The surface this binder covers, on a NusG-like N-terminal domain-containing protein from Verrucomicrobiota, combines a patch of aromatic and aliphatic side chains, a stretch near the N-terminus, and strands and loops near the C-terminus where hydrophobic and acidic residues mix. All structures and binding outcomes here are computed, not measured.

The target sequence is: MGNSVVRSVTQSASSLALVSEPVWFCLSTQPKREHLAATALRRHFGVECFSPRLRCRRLTQRGPIWFVEAMFPGYLFAKFVYSTQRRAVENSHGIRGIVHFGDRLATIPENVVTALQSRVGSEGIVTLDCSIKIGQSVQIIDGPFQGLEAVVTHLLSAKERIRVLFNFLGRAVEMEVPTEKVLAA

The starting design, a 65-residue minibinder with four helices, is: MIFSKIKKLLRKIFKKIFKKSKTEEEVFESVKNSKEFKKLAKFVPGEALDILFFIVGAELYGKKR

Predicted starting complex, target first:
């Protein structure tokens, strides 16, 4: 019980009321407002925030384009003193509230945040080339073959689809799938 | 895209394992130990996966309070 996953990442409001040190919290935000909400917290209250983003290349019918997306859509992380800053944080623009399990609040150990910060760098943006290549192994994530690994045999980039080959019950199966329904990387 | 796909997969794993008689802690332990969850470690850093795992669990179970 005391060493469960939930217990390691949550603390009760009563125990947090006794803590005078800043703690990292997971905050829920309005959709697509993660970065803006983090900026507002920093600017208006001086609250340290972590809202990492991805810069991904996406193939469209009109060719490749680049998108910037939140790494944790709908969420950001903020370091603050619960007892004195909770109300200000909860009422900040773009914030829906502090993530919780029942009456326990989601807190994140400092070392976990620091480790992730080191991976994303000082800009907080990770650039990924999400291009799928012929010969690459992918996992099917939806449909009747969910969970199976397949090899990409053909790219239909203009349609955002690929053709994959996998073994099912001893038989070679080839099928066309949307890129959104596979996981590669 | 990768992280949104992982969130989707995590939701499926949680829903597959969920039973009304299990405590929230029991569901989280079962998901964490599942074969499907362990496969996801190939695609993302452990820190990011742990955070996504927690967020998805909170979405599915935290709203009951």
């Amino acid at each position: 019980m005391g060493n469960s996953v939930v217990r390691s990442v949550t603390q009760s409001a009563s125990s947090l009321a006794l803590v005078s040190e800043p703690v990292w919290f997971c905050l829920s935000t309005q959709p697509k407002r993660e970065h803006l909400a983090a900026t507002a917290l920093r600017r208006h209250f001086g609250v340290e925030c972590f809202s990492p983003r991805l810069r991904c290349r996406r193939l469209t019918q009109r060719g490749p384009i680049w998108f910037v997306e939140a790494m944790f859509p709908g969420y950001l992380f903020a370091k603050f003193v619960y007892s004195t800053q909770r109300r200000a944080v909860e009422n900040s623009h773009g914030i829906r509230g502090i993530v919780h399990f029942g009456d326990r609040l989601a807190t994140i150990p400092e070392n976990v945040v620091t480790a992730l910060q080191s991976r994303v760098g000082s800009e907080g943006i990770v650039t990924l080339d999400c291009s799928i290549k012929i010969g690459q192994s992918v996992q099917i994530i939806d449909g009747p073959f969910q969970g199976l690994e397949a090899v990409v045999t053909h790219l239909l980039s203009a349609k955002e689809r690929i053709r994959v080959l996998f073994n099912f019950l001893g038989r070679a199966v080839e099928m066309e799938v949307p890129t959104e329904k596979v996981l590669a990387a | 895209m990768i992280f949104s796909k992982i969130k989707k997969l995590l939701r499926k794993i949680f829903k597959k394992i969920f039973k009304k008689s299990k405590t929230e802690e029991e569901v989280f332990e079962s998901v964490k130990n599942s074969k499907e969850f362990k496969k996801l470690a190939k695609f993302v850093p452990g820190e990011a996966l742990d955070i996504l795992f927690f967020i998805v669990g909170a979405e599915l179970y935290g709203k009951k309070r």

At the outset, binder helix 4 lays Ile51, Leu52 and Ile55 against the target's Phe72. Helix 1 meets the target's Ile141, Asp142 and Leu183, helix 2 touches its N-terminal stretch, and helix 3 rests on its C-terminal end. Each step mutates the current lead, the best design so far, and is compared with it.

Step 1 introduces K5F and G62H, and the complex is predicted to form less readily. In helix 1, the binder's Lys5 packs against the target's Ile141, Glu180 and Leu183 while hydrogen bonding to the backbone of Thr179 and Val182. Phenylalanine keeps much of the packing but cannot make those bonds, and the binder's Leu9 and Lys12 lose contacts too. Position 62 only grazes the target either way, so K5F is the likelier cause. The starting design stays.

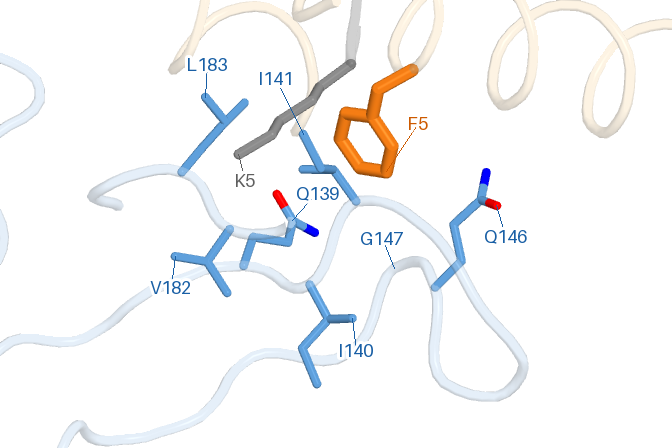
K5F, with the old side chain gray, the new one orange, and target residues including Ile141, Val182 and Leu183 blue. Dashes in these pictures mark polar contacts in a single prediction; the text counts only contacts that most of the models share.

Step 2 combines L9I, F28I, F43V and F53V, and predicted affinity is about the same. The binder's Ile9 still reaches the target's Ile141. Of the former phenylalanines, Ile28 keeps target Phe101, Val43 keeps target Ala185, and Val53 has no lasting partner. New packing elsewhere, including binder Phe3 on target Phe72, may offset the lost contacts. None of these mutations is kept.

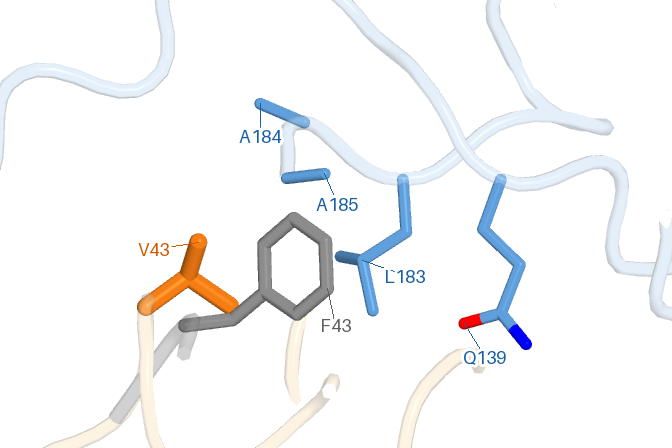
F43V beside the target's Leu183, Ala184 and Ala185.

In step 3, L9D, K12A, E25M and L52V seem to strongly disfavor the modelled complex. The variant cannot be placed reliably, so only the old contacts offer clues. L9D puts a charge where leucine met the target's Ile141, K12A removes a salt bridge to its Asp142, and L52V shortens a side chain resting on its Phe72. Binder Glu25 had little contact to lose. The set is dropped.

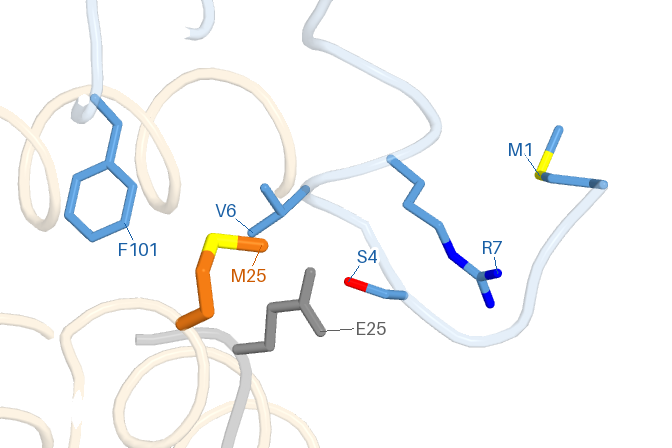
E25M near the target's Ser4, Val6 and Arg7.

Step 4 introduces K7E, E25F, E47W and L52R, and the complex is predicted to form far less readily. Again no dependable placement emerges. In the current lead, Lys7 bonds to the backbone of target Pro73, Glu47 pairs with target Arg119, and Leu52 covers target Phe72. Losing a salt bridge and charging a hydrophobic contact are both plausible causes, but cannot be separated. The starting design remains.

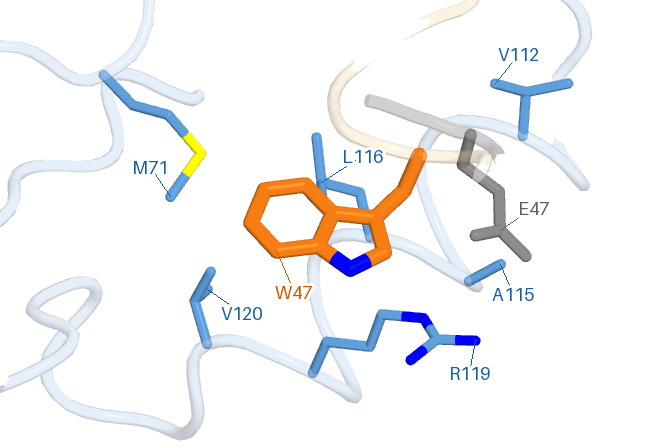
E47W, laid onto the earlier design's pose, near the target's Ala115, Leu116 and Arg119.

Step 5 combines E24V, E25D, I51L and G62N, and predicted affinity is higher. In helix 4, Leu51 keeps the target's Phe72, Phe77 and Val112 and adds Ile108, perhaps because leucine branches farther from the backbone than isoleucine. Binder Asn62 hydrogen bonds to the target backbone at His100 and Gly102, where glycine hardly made contact. In helix 2, Asp25 bonds to target Ser4, while Val24 remains peripheral. All four mutations are carried forward and share the credit.

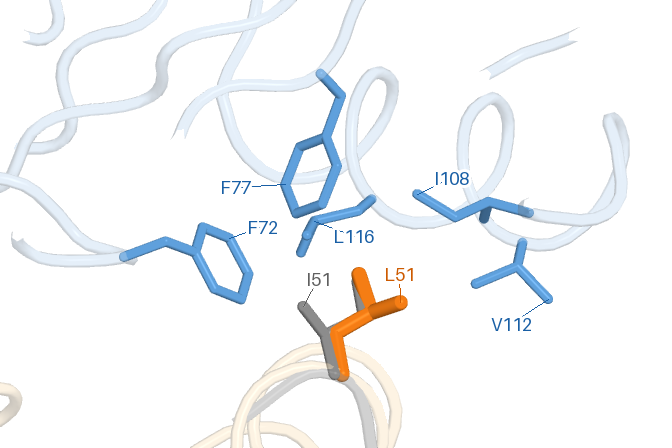
I51L among the target's Phe72, Phe77, Ile108 and Val112.

In step 6, K12E and E59L seem to strongly disfavor the modelled complex. The binder's Lys12 forms a salt bridge with the target's Asp142 and hydrogen bonds to its Gln146 and the backbone of its Ile141. Glutamate holds none of these and is probably repelled by the aspartate. Position 59 only brushes target Tyr75 in both designs, which points toward the charge reversal. Neither mutation is kept.

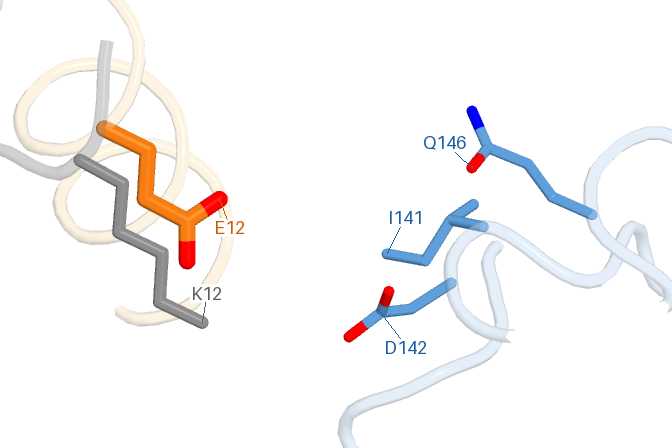
K12E beside the target's Ile141, Asp142 and Gln146.

Step 7 introduces K12R and D50Y, and the complex is predicted to form more readily. Arginine preserves the positive charge and the bonds to the same target residues. In helix 4, Asp50 has no steady partner, whereas tyrosine lays its ring against the target's Pro109 and Val112. That added hydrophobic contact is an appealing explanation, although it is not tested alone. Both mutations enter the current lead.

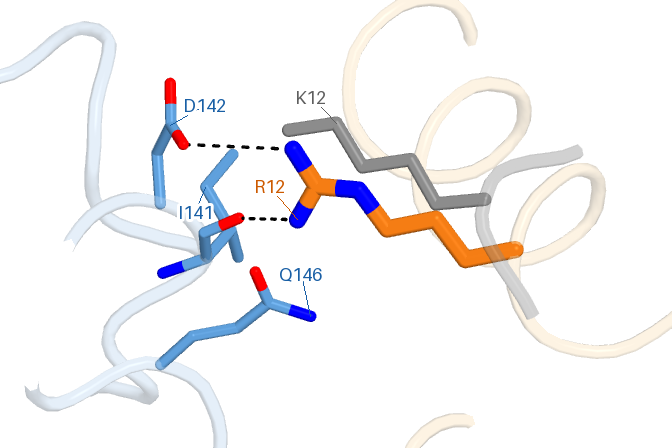
K12R beside the target's Ile141, Asp142 and Gln146.

Step 8 combines K5M and D25P, and predicted affinity is much lower. Methionine imitates the hydrocarbon stem of lysine but, like phenylalanine earlier, loses the bonds to target Thr179 and Val182. Binder Asp25 by now bonds to the target's Ser8 and the backbone of its Val9, and proline makes no stable contact there. Either loss could matter, and both mutations are dropped.

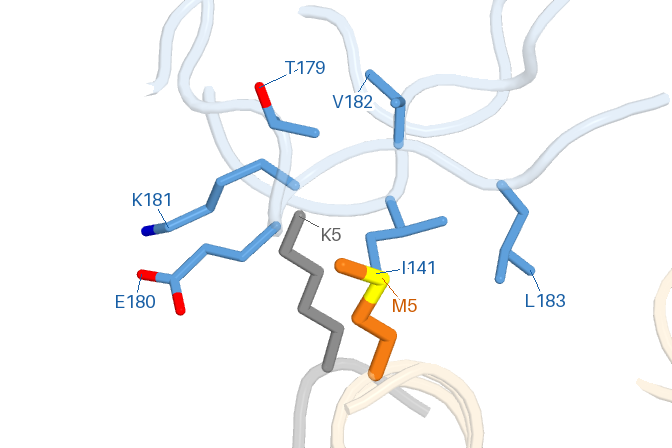
K5M among the target's Ile141, Thr179, Glu180, Val182 and Leu183.

In step 9, F54Y and Y61R seem to strongly disfavor the modelled complex. In helix 4, Tyr54 gains a hydrogen bond to the backbone of target Val9, while binder Asp25 loses its bonds to that residue and to target Ser8. The new hydroxyl may displace the aspartate, so an added bond need not be a net gain. Binder Arg61 keeps target Phe101 but gives up Gly102. The current lead stands.

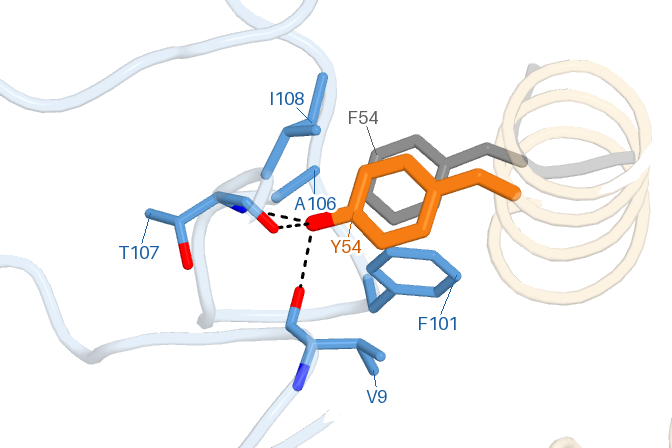
F54Y among the target's Val9, Phe101, Ala106 and Ile108.

Step 10 introduces V24E and L51V, and the complex is predicted to form far less readily. The binder's Val51 still touches the target's Phe72 and Phe77 but falls short of Ile108 and Val112, probably leaving this hydrophobic site underfilled. Binder Glu24 retains packing on target Phe101, though its neighbor Asp25 lets go of target Ser8. Neither mutation is kept.

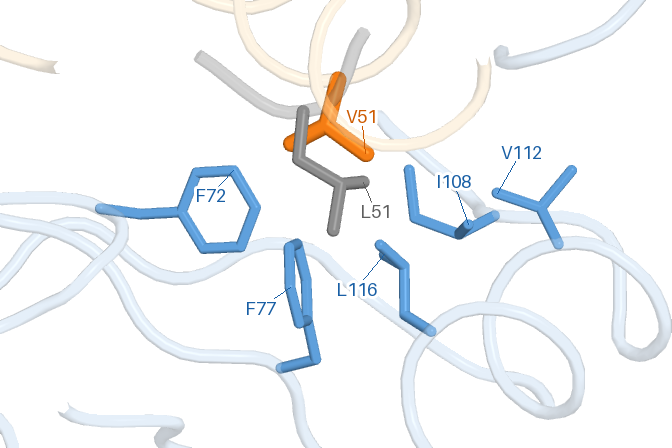
L51V among the target's Phe72, Phe77, Ile108 and Val112.

Step 11 combines I2V, L9R, D25L and A58L, and predicted affinity is much lower. With no trustworthy bound arrangement, the new contacts are unknown. Arginine brings charge to the target's Ile141, D25L removes a hydrogen-bonding side chain, and A58L may crowd the target's Phe101. I2V also trims a side chain that meets target Leu183. The set is discarded.

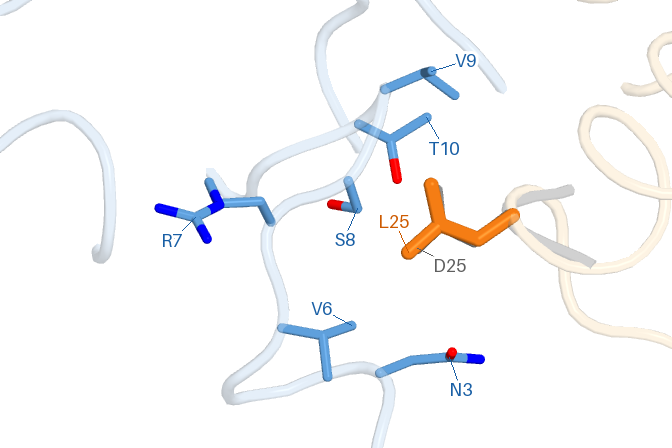
D25L, laid onto the earlier design's pose, near the target's Ser8 and Val9.

In step 12, L9F, R12K, D25I and Y61L seem to strongly disfavor the modelled complex. Binder Phe9 still meets target Ile141, and binder Lys12 keeps the salt bridge without the hydrogen bonds. In helix 2, Ile25 trades the aspartate's bonds for packing on target Asn3 and Arg7, while in helix 4, Leu61 scarcely reaches target Phe101. Several losses may add up here, and the current lead is unchanged.

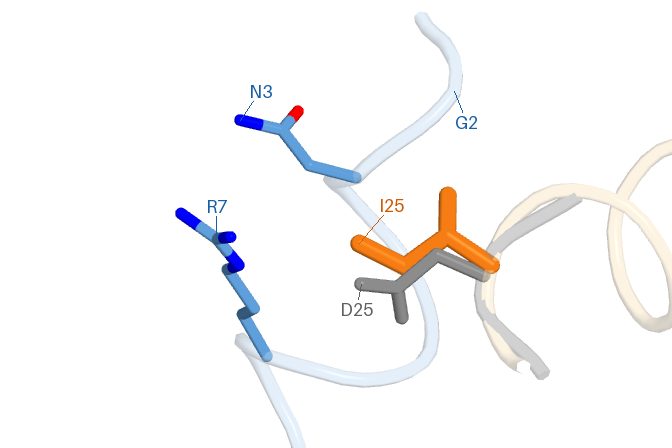
D25I, with the old binder laid onto the new pose, near the target's Gly2, Asn3 and Arg7.

Step 13 introduces T23Y and K42Y, and the complex is predicted to form far less readily. Replacing Lys42 in helix 3 removes a salt bridge to target Glu149, while binder loop position 23 has no steady contact before or after. The binder shifts, and its Ile2 and Lys5 lose contacts, so the cost may extend beyond the mutated sites. Both mutations are dropped.

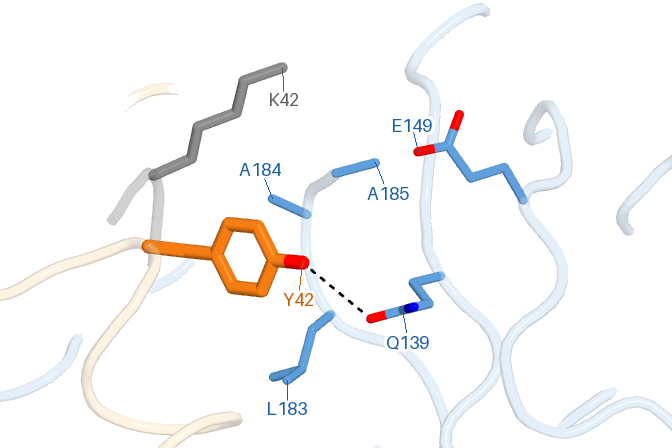
K42Y near the target's Gln139, Glu149 and Ala185.

Step 14 combines I2M and T23L, and predicted affinity is much lower. Methionine loses the packing of binder Ile2 on target Leu183, the binder shifts again, and its Lys5 loses contacts with target Ile141, Thr179 and Glu180. Both shifted variants replace binder Thr23, which might support the binder's own fold, but its contacts offer no explanation. Neither mutation is kept.

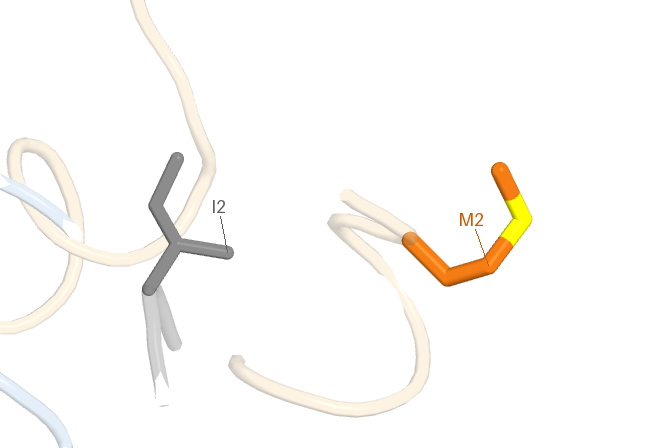
I2M, with the old binder laid onto the new pose and no target residue close enough to be drawn.

In step 15, M1S and F54M seem to favor the modelled complex. Binder Met54 keeps the target's Phe101, Ala106 and Ile108 but releases Val9 and Thr107, and binder position 1 only skims the target either way. A flexible methionine may settle more comfortably than a rigid ring, but the contacts do not account for the gain. Both mutations are carried forward.

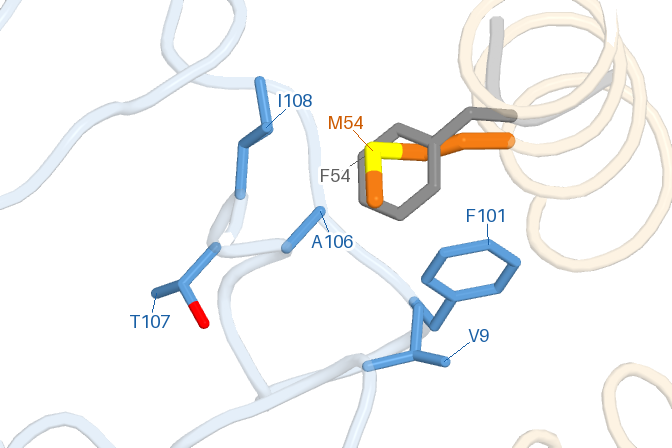
F54M among the target's Val9, Phe101, Ala106 and Ile108.

This variant is the best design overall and is predicted to bind far better than the start. It carries M1S, K12R, E24V, E25D, D50Y, I51L, F54M and G62N.

Its sequence is: SIFSKIKKLLRRIFKKIFKKSKTVDEVFESVKNSKEFKKLAKFVPGEALYLLFMIVGAELYNKKR

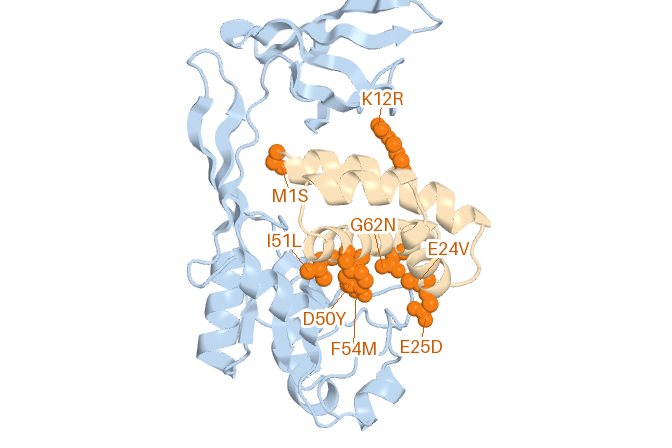
The whole final complex, with the target pale blue, the binder pale orange, and side chains that differ from the start as orange spheres.

The predictions favor a binder whose helix 4 presents a well-fitted hydrophobic face: Leu51, Leu52 and Ile55 around target Phe72, Tyr50 on target Pro109 and Val112, and Met54, Ala58 and Tyr61 along target Phe101. In and beside helix 1, they favor aliphatic residues at positions 2, 6 and 9 against target Leu183 and Ile141. Around this packing they favor polar anchors: Lys5 and Asn62 for the target backbone, a positive residue at 12 for target Asp142, Asp25 for target Ser8 and Val9, and Glu47 for target Arg119. Binder positions 28, 43 and 53 appear to tolerate smaller hydrophobic residues.

Because mutations always arrive in groups, what to avoid is an inference. The disfavored variants put charge at binder positions 9 or 52, an acid at 12, nonpolar residues at 5 or 25, a short valine at 51 or a hydroxyl-bearing ring at 54, or they replace Thr23 or Tyr61.